Biochemist: What is the target?

Structural biologist: An SRPBCC family protein from Enterobacterales, possibly just one domain of it. The binder is a nanobody. All structures and binding outcomes here are computed, not measured.

Biochemist: The target sequence is: MESTVASLVIQRDIEEVWAIIEKFHALSTWHPAVVSSEFEEGYTEDVVGAVRRVILGSGACGTEKLIRKDSEAYVLTYSFETAPLPVENYLSTIQLLPTRNPGNTHVVWSASFDCKPDLCSEMRRVLENDVYLAGIKALQTATV

The starting nanobody is: EVQLVESGGGLVQAGGSLRLSCVASGITIIGGFLAWYRQPPGNERDWVATIWGTSTGYADSVKGRFTVSRDNAKNTLYLQMNSLEPEDTATYYCWDHKGDIWGQGTLVTVSS

Backbone model:
Amino acid sequence: MESTVASLVIQRDIEEVWAIIEKFHALSTWHPAVVSSEFEEGYTEDVVGAVRRVILGSGACGTEKLIRKDSEAYVLTYSFETAPLPVENYLSTIQLLPTRNPGNTHVVWSASFDCKPDLCSEMRRVLENDVYLAGIKALQTATV
Amino acid sequence: EVQLVESGGGLVQAGGSLRLSCVASGITIIGGFLAWYRQPPGNERDWVATIWGTSTGYADSVKGRFTVSRDNAKNTLYLQMNSLEPEDTATYYCWDHKGDIWGQGTLVTVSS
């Protein structure tokens, strides 16, 4: 089992950041790698058990399930139903933490997963840089 | 029928270049996570390179010498191999994550 993490302090109020990411289905409104994100058929609310269908700029498609959403702890956890890249048992968490400056937010985006042993280093690189860090940077200026 | 077919292997002297092709049929490579692997004689398959969208990755042993690319219109994955070394001698395979399939391989022999 592999694990990976990316984190950054961004210059944005934690409630504004949370207001963006808690809309689980609306990933494409802020994440630069995501061209389309919508509720999968049969889902209408951003609650635990909801599934989003995601299309990436590469053309890859996946479906992702909301596992945990905690507005008091600022935690959102999701898994893959259909993975867009070669990982299995993927479980990922975005957590927001306050900083000394109340106008800033410490964003921590982490995951655990399985992969082919010789691909795991590449999977960590792709997730950390192209998915997590790219997304965290985009949250600084995303529209609420 | 889903199939990957590698070609472009052969005998080359150290310092030389080869371009490998992997043609996919029955499955599109658009949106795919694609990889090149190689299996040196008597050894396990080793990862060589990956391409996913515009993101590419390389094993340390080939970085700067090998370039992975694709042509979506031809449904073809490429591996450009420059500055070849005897240690690059192997059967080269392409792999597609979407179909979870391997090609049959193409042999590259690098002589000193």

Numbering sequentially along each chain, where is the site?

Structural biologist: It spans the target's helical residues from D118 to D130, the A83–P86 loop and the L56–A60 segment. The nanobody meets it with all three CDRs and some framework.

Biochemist: Gain, loss or no change from G31→L/F33→N in CDR1?

Structural biologist: Essentially no predicted change, so the parent sequence stays. Binder G31 loses its backbone hydrogen bond to target S58, and F33 its packing against P86, L119 and M123. The nanobody docks differently, the new residues just grazing target E41 and C61, so the tie says little about the original pose.

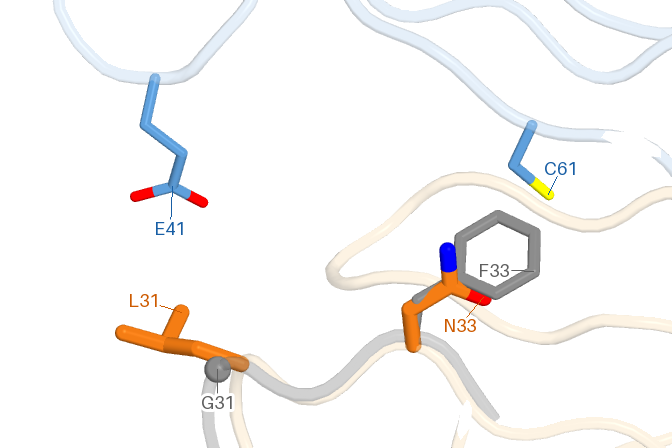
G31→L/F33→N near target E41 and C61, with the old binder overlaid on the new pose, old side chains gray, new ones orange and target residues blue. The close-ups each come from a single predicted structure, whose polar contacts are dashed; the text counts only contacts that most of the models share.

Biochemist: Quick question: does S55→H/D100→Y improve binding?

Structural biologist: No, predicted binding is far worse, with no reliable pose. In the parent sequence, CDR2's S55 hydrogen-bonds to target R125 and D130, while CDR3's D100 has no steady contact. Histidine may be too bulky there, but the mutations aren't separated.

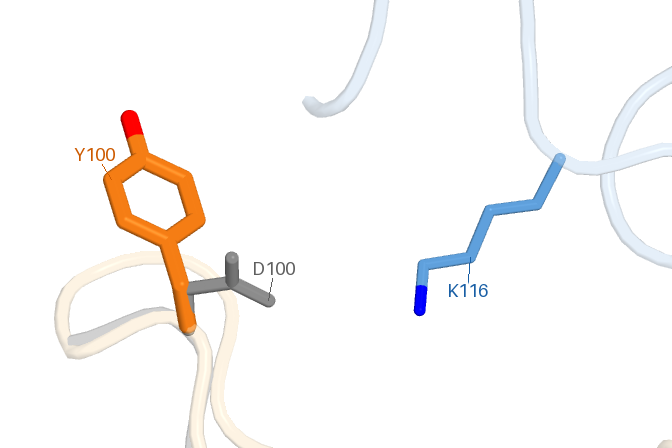
D100→Y near target K116, overlaid on the earlier pose.

Biochemist: Does the nanobody bind better with S55→E/H97→W?

Structural biologist: No, far worse in the prediction, and its placement is uncertain. Glutamate could bring negative charge near target D130, and tryptophan could crowd L85 and P86, where CDR3's H97 normally rests.

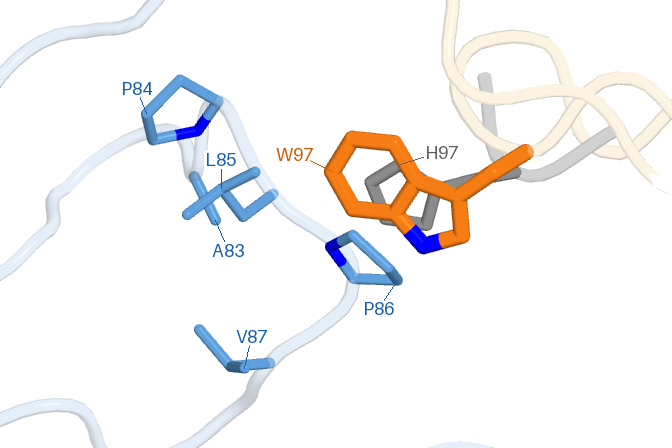
H97→W beside target A83 to V87.

Biochemist: Gain, loss or no change from S55→D alone?

Structural biologist: A predicted loss, without a dependable pose. Serine's neutral hydroxyl can partner both target R125 and D130. Aspartate could suit the arginine but probably repels D130.

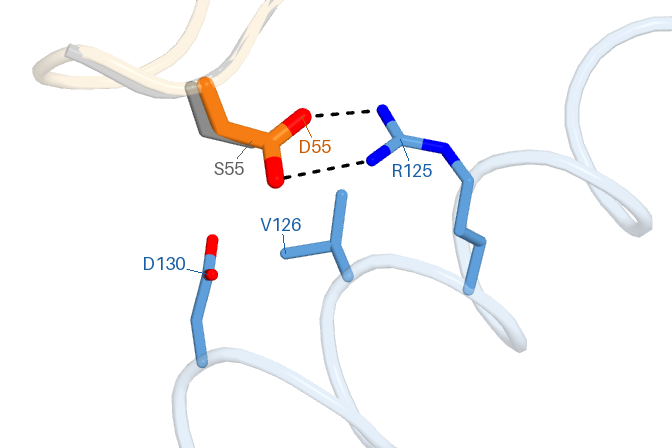
S55→D with target R125, V126 and D130.

Biochemist: Does G53→N/T56→D in CDR2 strengthen binding?

Structural biologist: Yes, predicted binding goes up, and this becomes the parent sequence. Where glycine only brushed target S58, asparagine lies against it and forms a hydrogen bond. Position 56 goes from a backbone hydrogen bond with target R125 to a faint contact, and binder T50 loosens against E122. The new bond may explain the gain, though neither mutation is isolated.

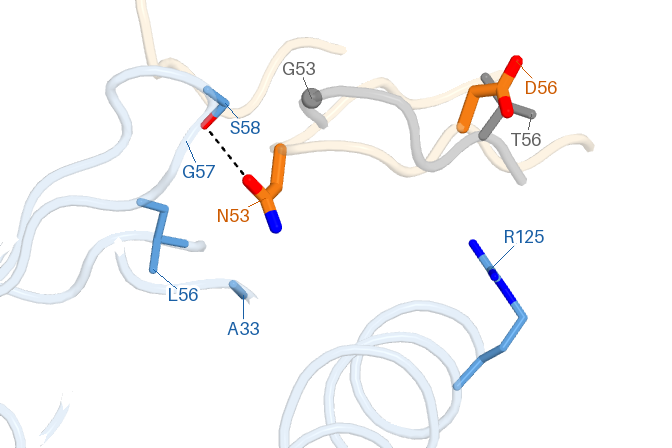
G53→N/T56→D with target A33, L56, G57, S58 and R125.

Biochemist: Is binding better with S55→T/H97→L?

Structural biologist: No, it is predicted to be far worse, with no trustworthy pose. Threonine keeps the hydroxyl but adds a methyl near target R125 and D130, while leucine removes the flat ring against L85 and P86. Either could be responsible.

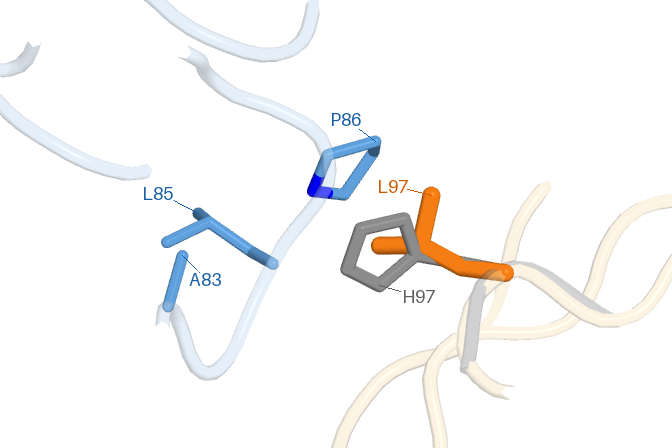
H97→L with target A83, L85 and P86, overlaid on the earlier pose.

Biochemist: Gain, loss or no change from N53→G/H97→Y?

Structural biologist: A large predicted loss, and the docking is unsettled. Glycine gives up the side-chain bond to target S58, and tyrosine puts a bigger ring by L85 and P86. This pair can't tell us which matters.

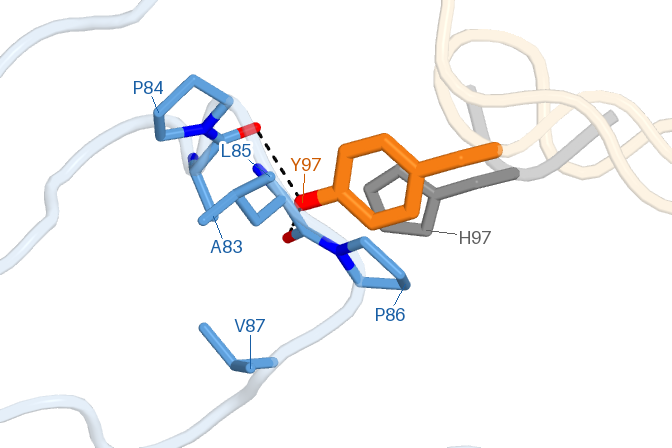
H97→Y beside target A83 to V87.

Biochemist: Does S55→A/Y58→F in CDR2 help?

Structural biologist: No, modelled binding is far worse. Alanine still touches target D130, but the hydrogen bonds to it and R125 are gone. Binder position 58 loses its slight contact with E122, and a new bond from N53 to the target's S58 backbone doesn't compensate. Both mutations remove a hydroxyl; I suspect serine's matters more.

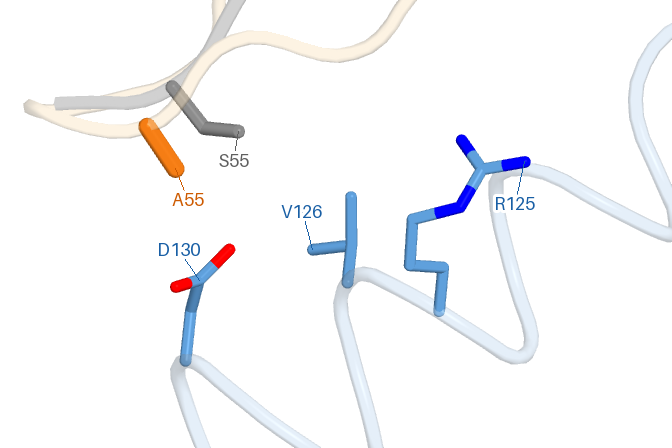
S55→A with target R125, V126 and D130.

Biochemist: Does it bind better with I30→E/T50→I?

Structural biologist: No, the prediction is far worse and yields no clear pose. CDR1's I30 only skims target S58, and CDR2's T50 skims L119 and E122. Such light contacts don't explain the drop.

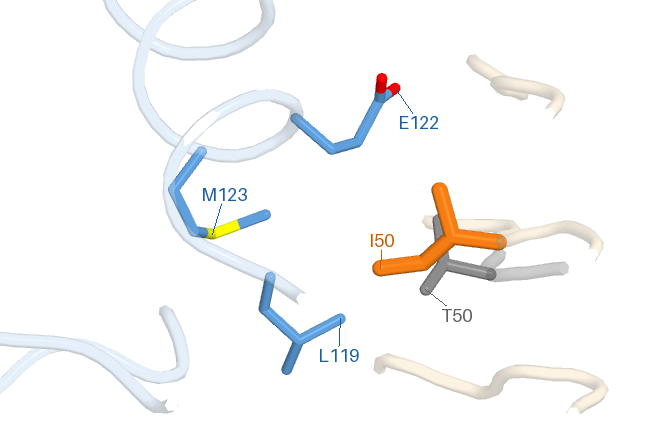
T50→I with target L119, E122 and M123.

Biochemist: Gain, loss or no change from T50→F?

Structural biologist: A large predicted gain, and it is carried forward. Threonine hardly reached the target helix, whereas the ring settles against E122, M123 and V126, presumably filling a gap with nonpolar surface. Binder W52 also reaches target V131, and N53 bonds to the S58 backbone, although S55 loses its bond to R125.

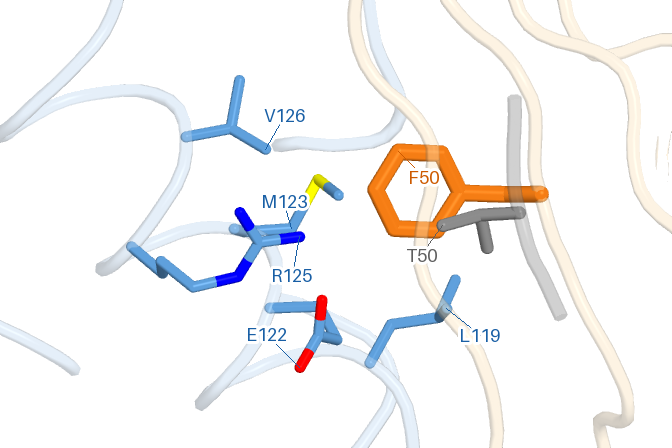
T50→F with target L119, E122, M123, R125 and V126.

Biochemist: Does S55→D improve binding in this parent sequence?

Structural biologist: No, predicted binding is worse. Aspartate makes a salt bridge with target R125, but replaces serine's hydrogen bond to D130 with two negative charges close together. Binder W52 also loses V131. The repulsion seems to outweigh the bridge, which fits the earlier aspartate result.

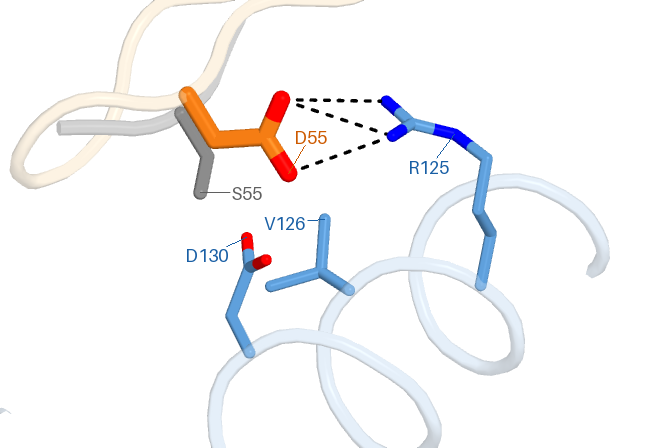
S55→D with target R125, V126 and D130.

Biochemist: Is binding better with H97→Y alone?

Structural biologist: No, it is predicted to be about the same, so H97 stays. Histidine lies against target A83, L85 and P86. Tyrosine trades A83 for P84 and bonds to the L85 backbone, while framework W47 loses a backbone bond to target D118. These may cancel. Tyrosine is tolerated here, so it need not have caused the loss with N53→G, though the parent sequence differed then.

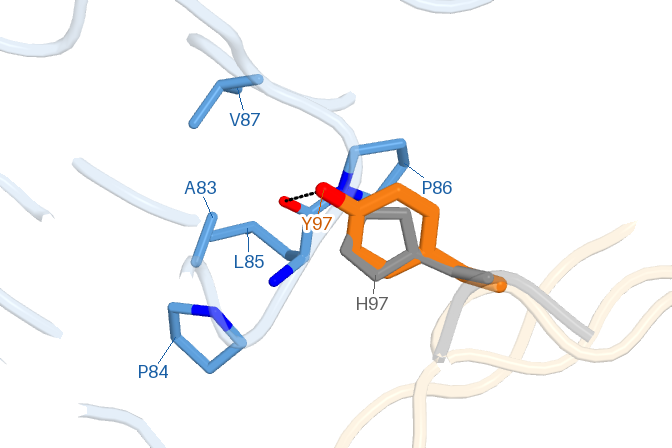
H97→Y beside target A83 to V87.

Biochemist: Gain, loss or no change from I30→R/T54→R?

Structural biologist: A predicted gain, making this the parent sequence. Isoleucine only grazed target S58 to A60; R30 lies against G59 and hydrogen-bonds to the G57 backbone. CDR2's T54 had no steady contact, and R54 just reaches target D130, perhaps adding some attraction. The pair comes out ahead although binder W52 loses V131, and N53 loses L56 and its bond to the S58 backbone. I can't divide the credit.

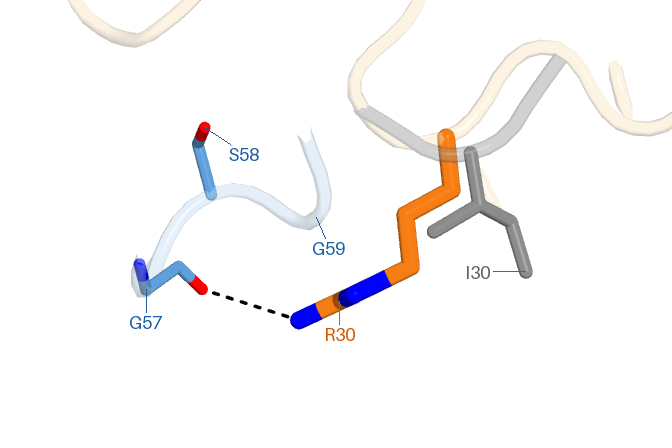
I30→R with target G57, S58 and G59.

Biochemist: Does F33→N alone help?

Structural biologist: No, computed binding is far worse, with no convincing pose. The ring spans target L85, P86, L119 and M123, a hydrophobic patch that a small polar amide probably can't cover. The earlier tie involving this mutation came with G31→L and a different docking, so it doesn't show that the ring is dispensable.

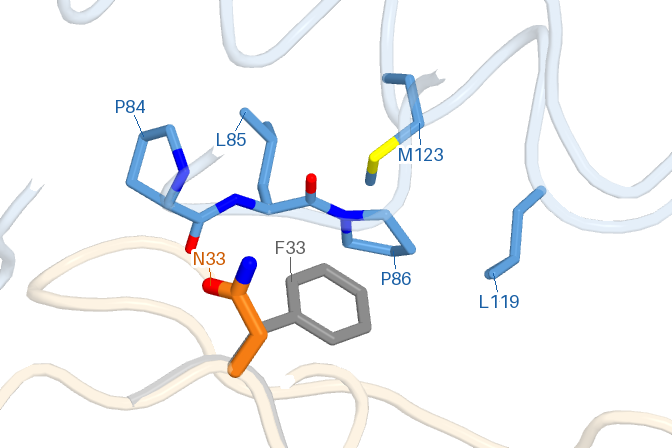
F33→N with target P84, L85, P86, L119 and M123, overlaid on the earlier pose.

Biochemist: Does it bind better with N53→D/G57→A in CDR2?

Structural biologist: No, worse by prediction. Aspartate keeps a hydrogen bond to target S58 and adds packing with L56, and alanine presses against E122, which glycine merely brushed. But binder D56 loses the backbone bond to target R125 that it has in the current parent sequence. The methyl may shift the loop, or the extra charge may be unwelcome.

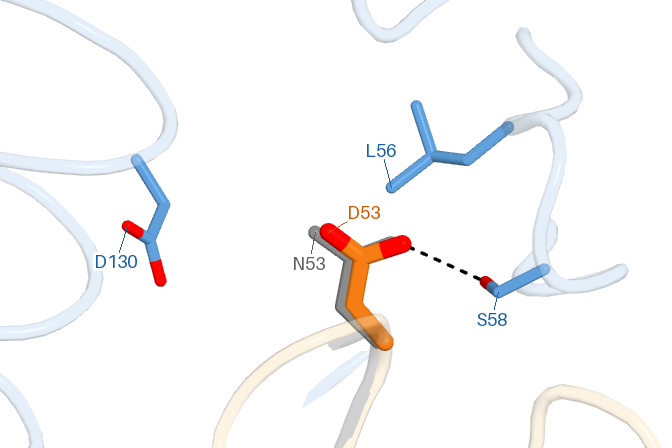
N53→D with target L56, S58 and D130.

Biochemist: Gain, loss or no change from G31→S/G57→D?

Structural biologist: A large predicted loss, with the pose left in doubt. Binder G31 bonds backbone to backbone with target S58, a close approach that a side chain could disturb. Binder G57 sits by E122 and R125, where aspartate might be repelled by the glutamate. Either is plausible.

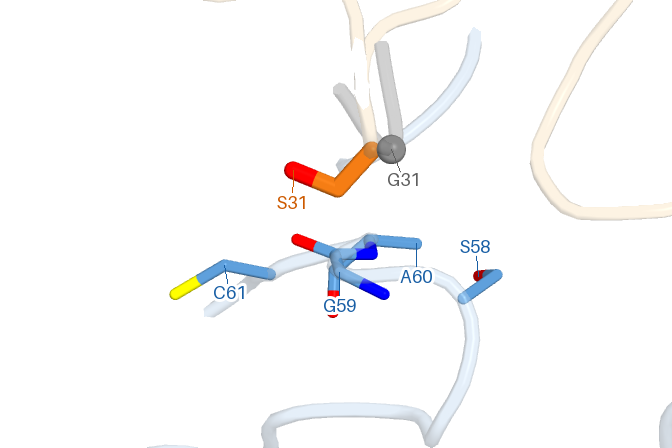
G31→S with target S58, G59, A60 and C61, overlaid on the earlier pose.

Biochemist: Does W52→V/W95→V improve binding?

Structural biologist: No, it is predicted to be far worse, and no firm pose emerges. CDR2's W52 nestles among target L56, A60, P84, L85 and V126 and hydrogen-bonds to the P84 backbone, while CDR3's W95 rests on P86. Valine is much smaller and has no side-chain donor. W52 has more to lose, but the mutations come together.

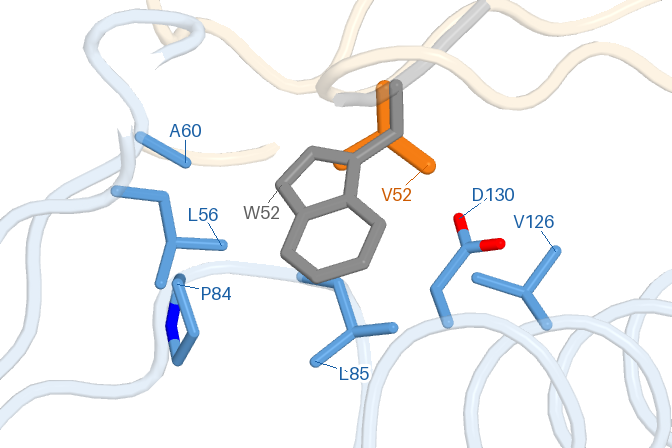
W52→V with target L56, A60, P84, L85, V126 and D130, overlaid on the earlier pose.

Biochemist: Which design is best overall?

Structural biologist: The one carrying I30→R/T50→F/G53→N/T54→R/T56→D. It is predicted to bind far better than the start, with a confidently modelled interface. Its sequence is: EVQLVESGGGLVQAGGSLRLSCVASGITIRGGFLAWYRQPPGNERDWVAFIWNRSDGYADSVKGRFTVSRDNAKNTLYLQMNSLEPEDTATYYCWDHKGDIWGQGTLVTVSS

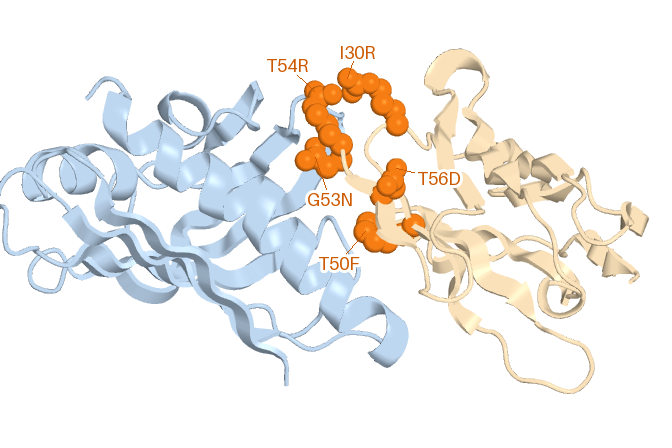
The final complex, with the target pale blue, the binder pale orange and side chains that differ from the start as orange spheres.

Biochemist: So what does this target want from a binder?

Structural biologist: The predictions favor an aromatic core: binder F33 over target L85, P86, L119 and M123, F50 against the helix, and W52 between the loops and V126. Single mutations support F33 and F50 directly. Binder W47 and W95 extend that surface, and position 97 accepts histidine or tyrosine.

At the rim, they favor hydrogen bonds: binder R30, G31 and N53 to target G57 and S58, the D56 backbone to R125, and a small, neutral S55 to D130. The gains involving R30 and N53 came in pairs, with R54 and D56 respectively.

They argue against an acid at binder position 55, even one that makes a salt bridge, and against shrinking the core rings. Replacing binder G31 or G57 also looks risky, though that rests only on paired mutations.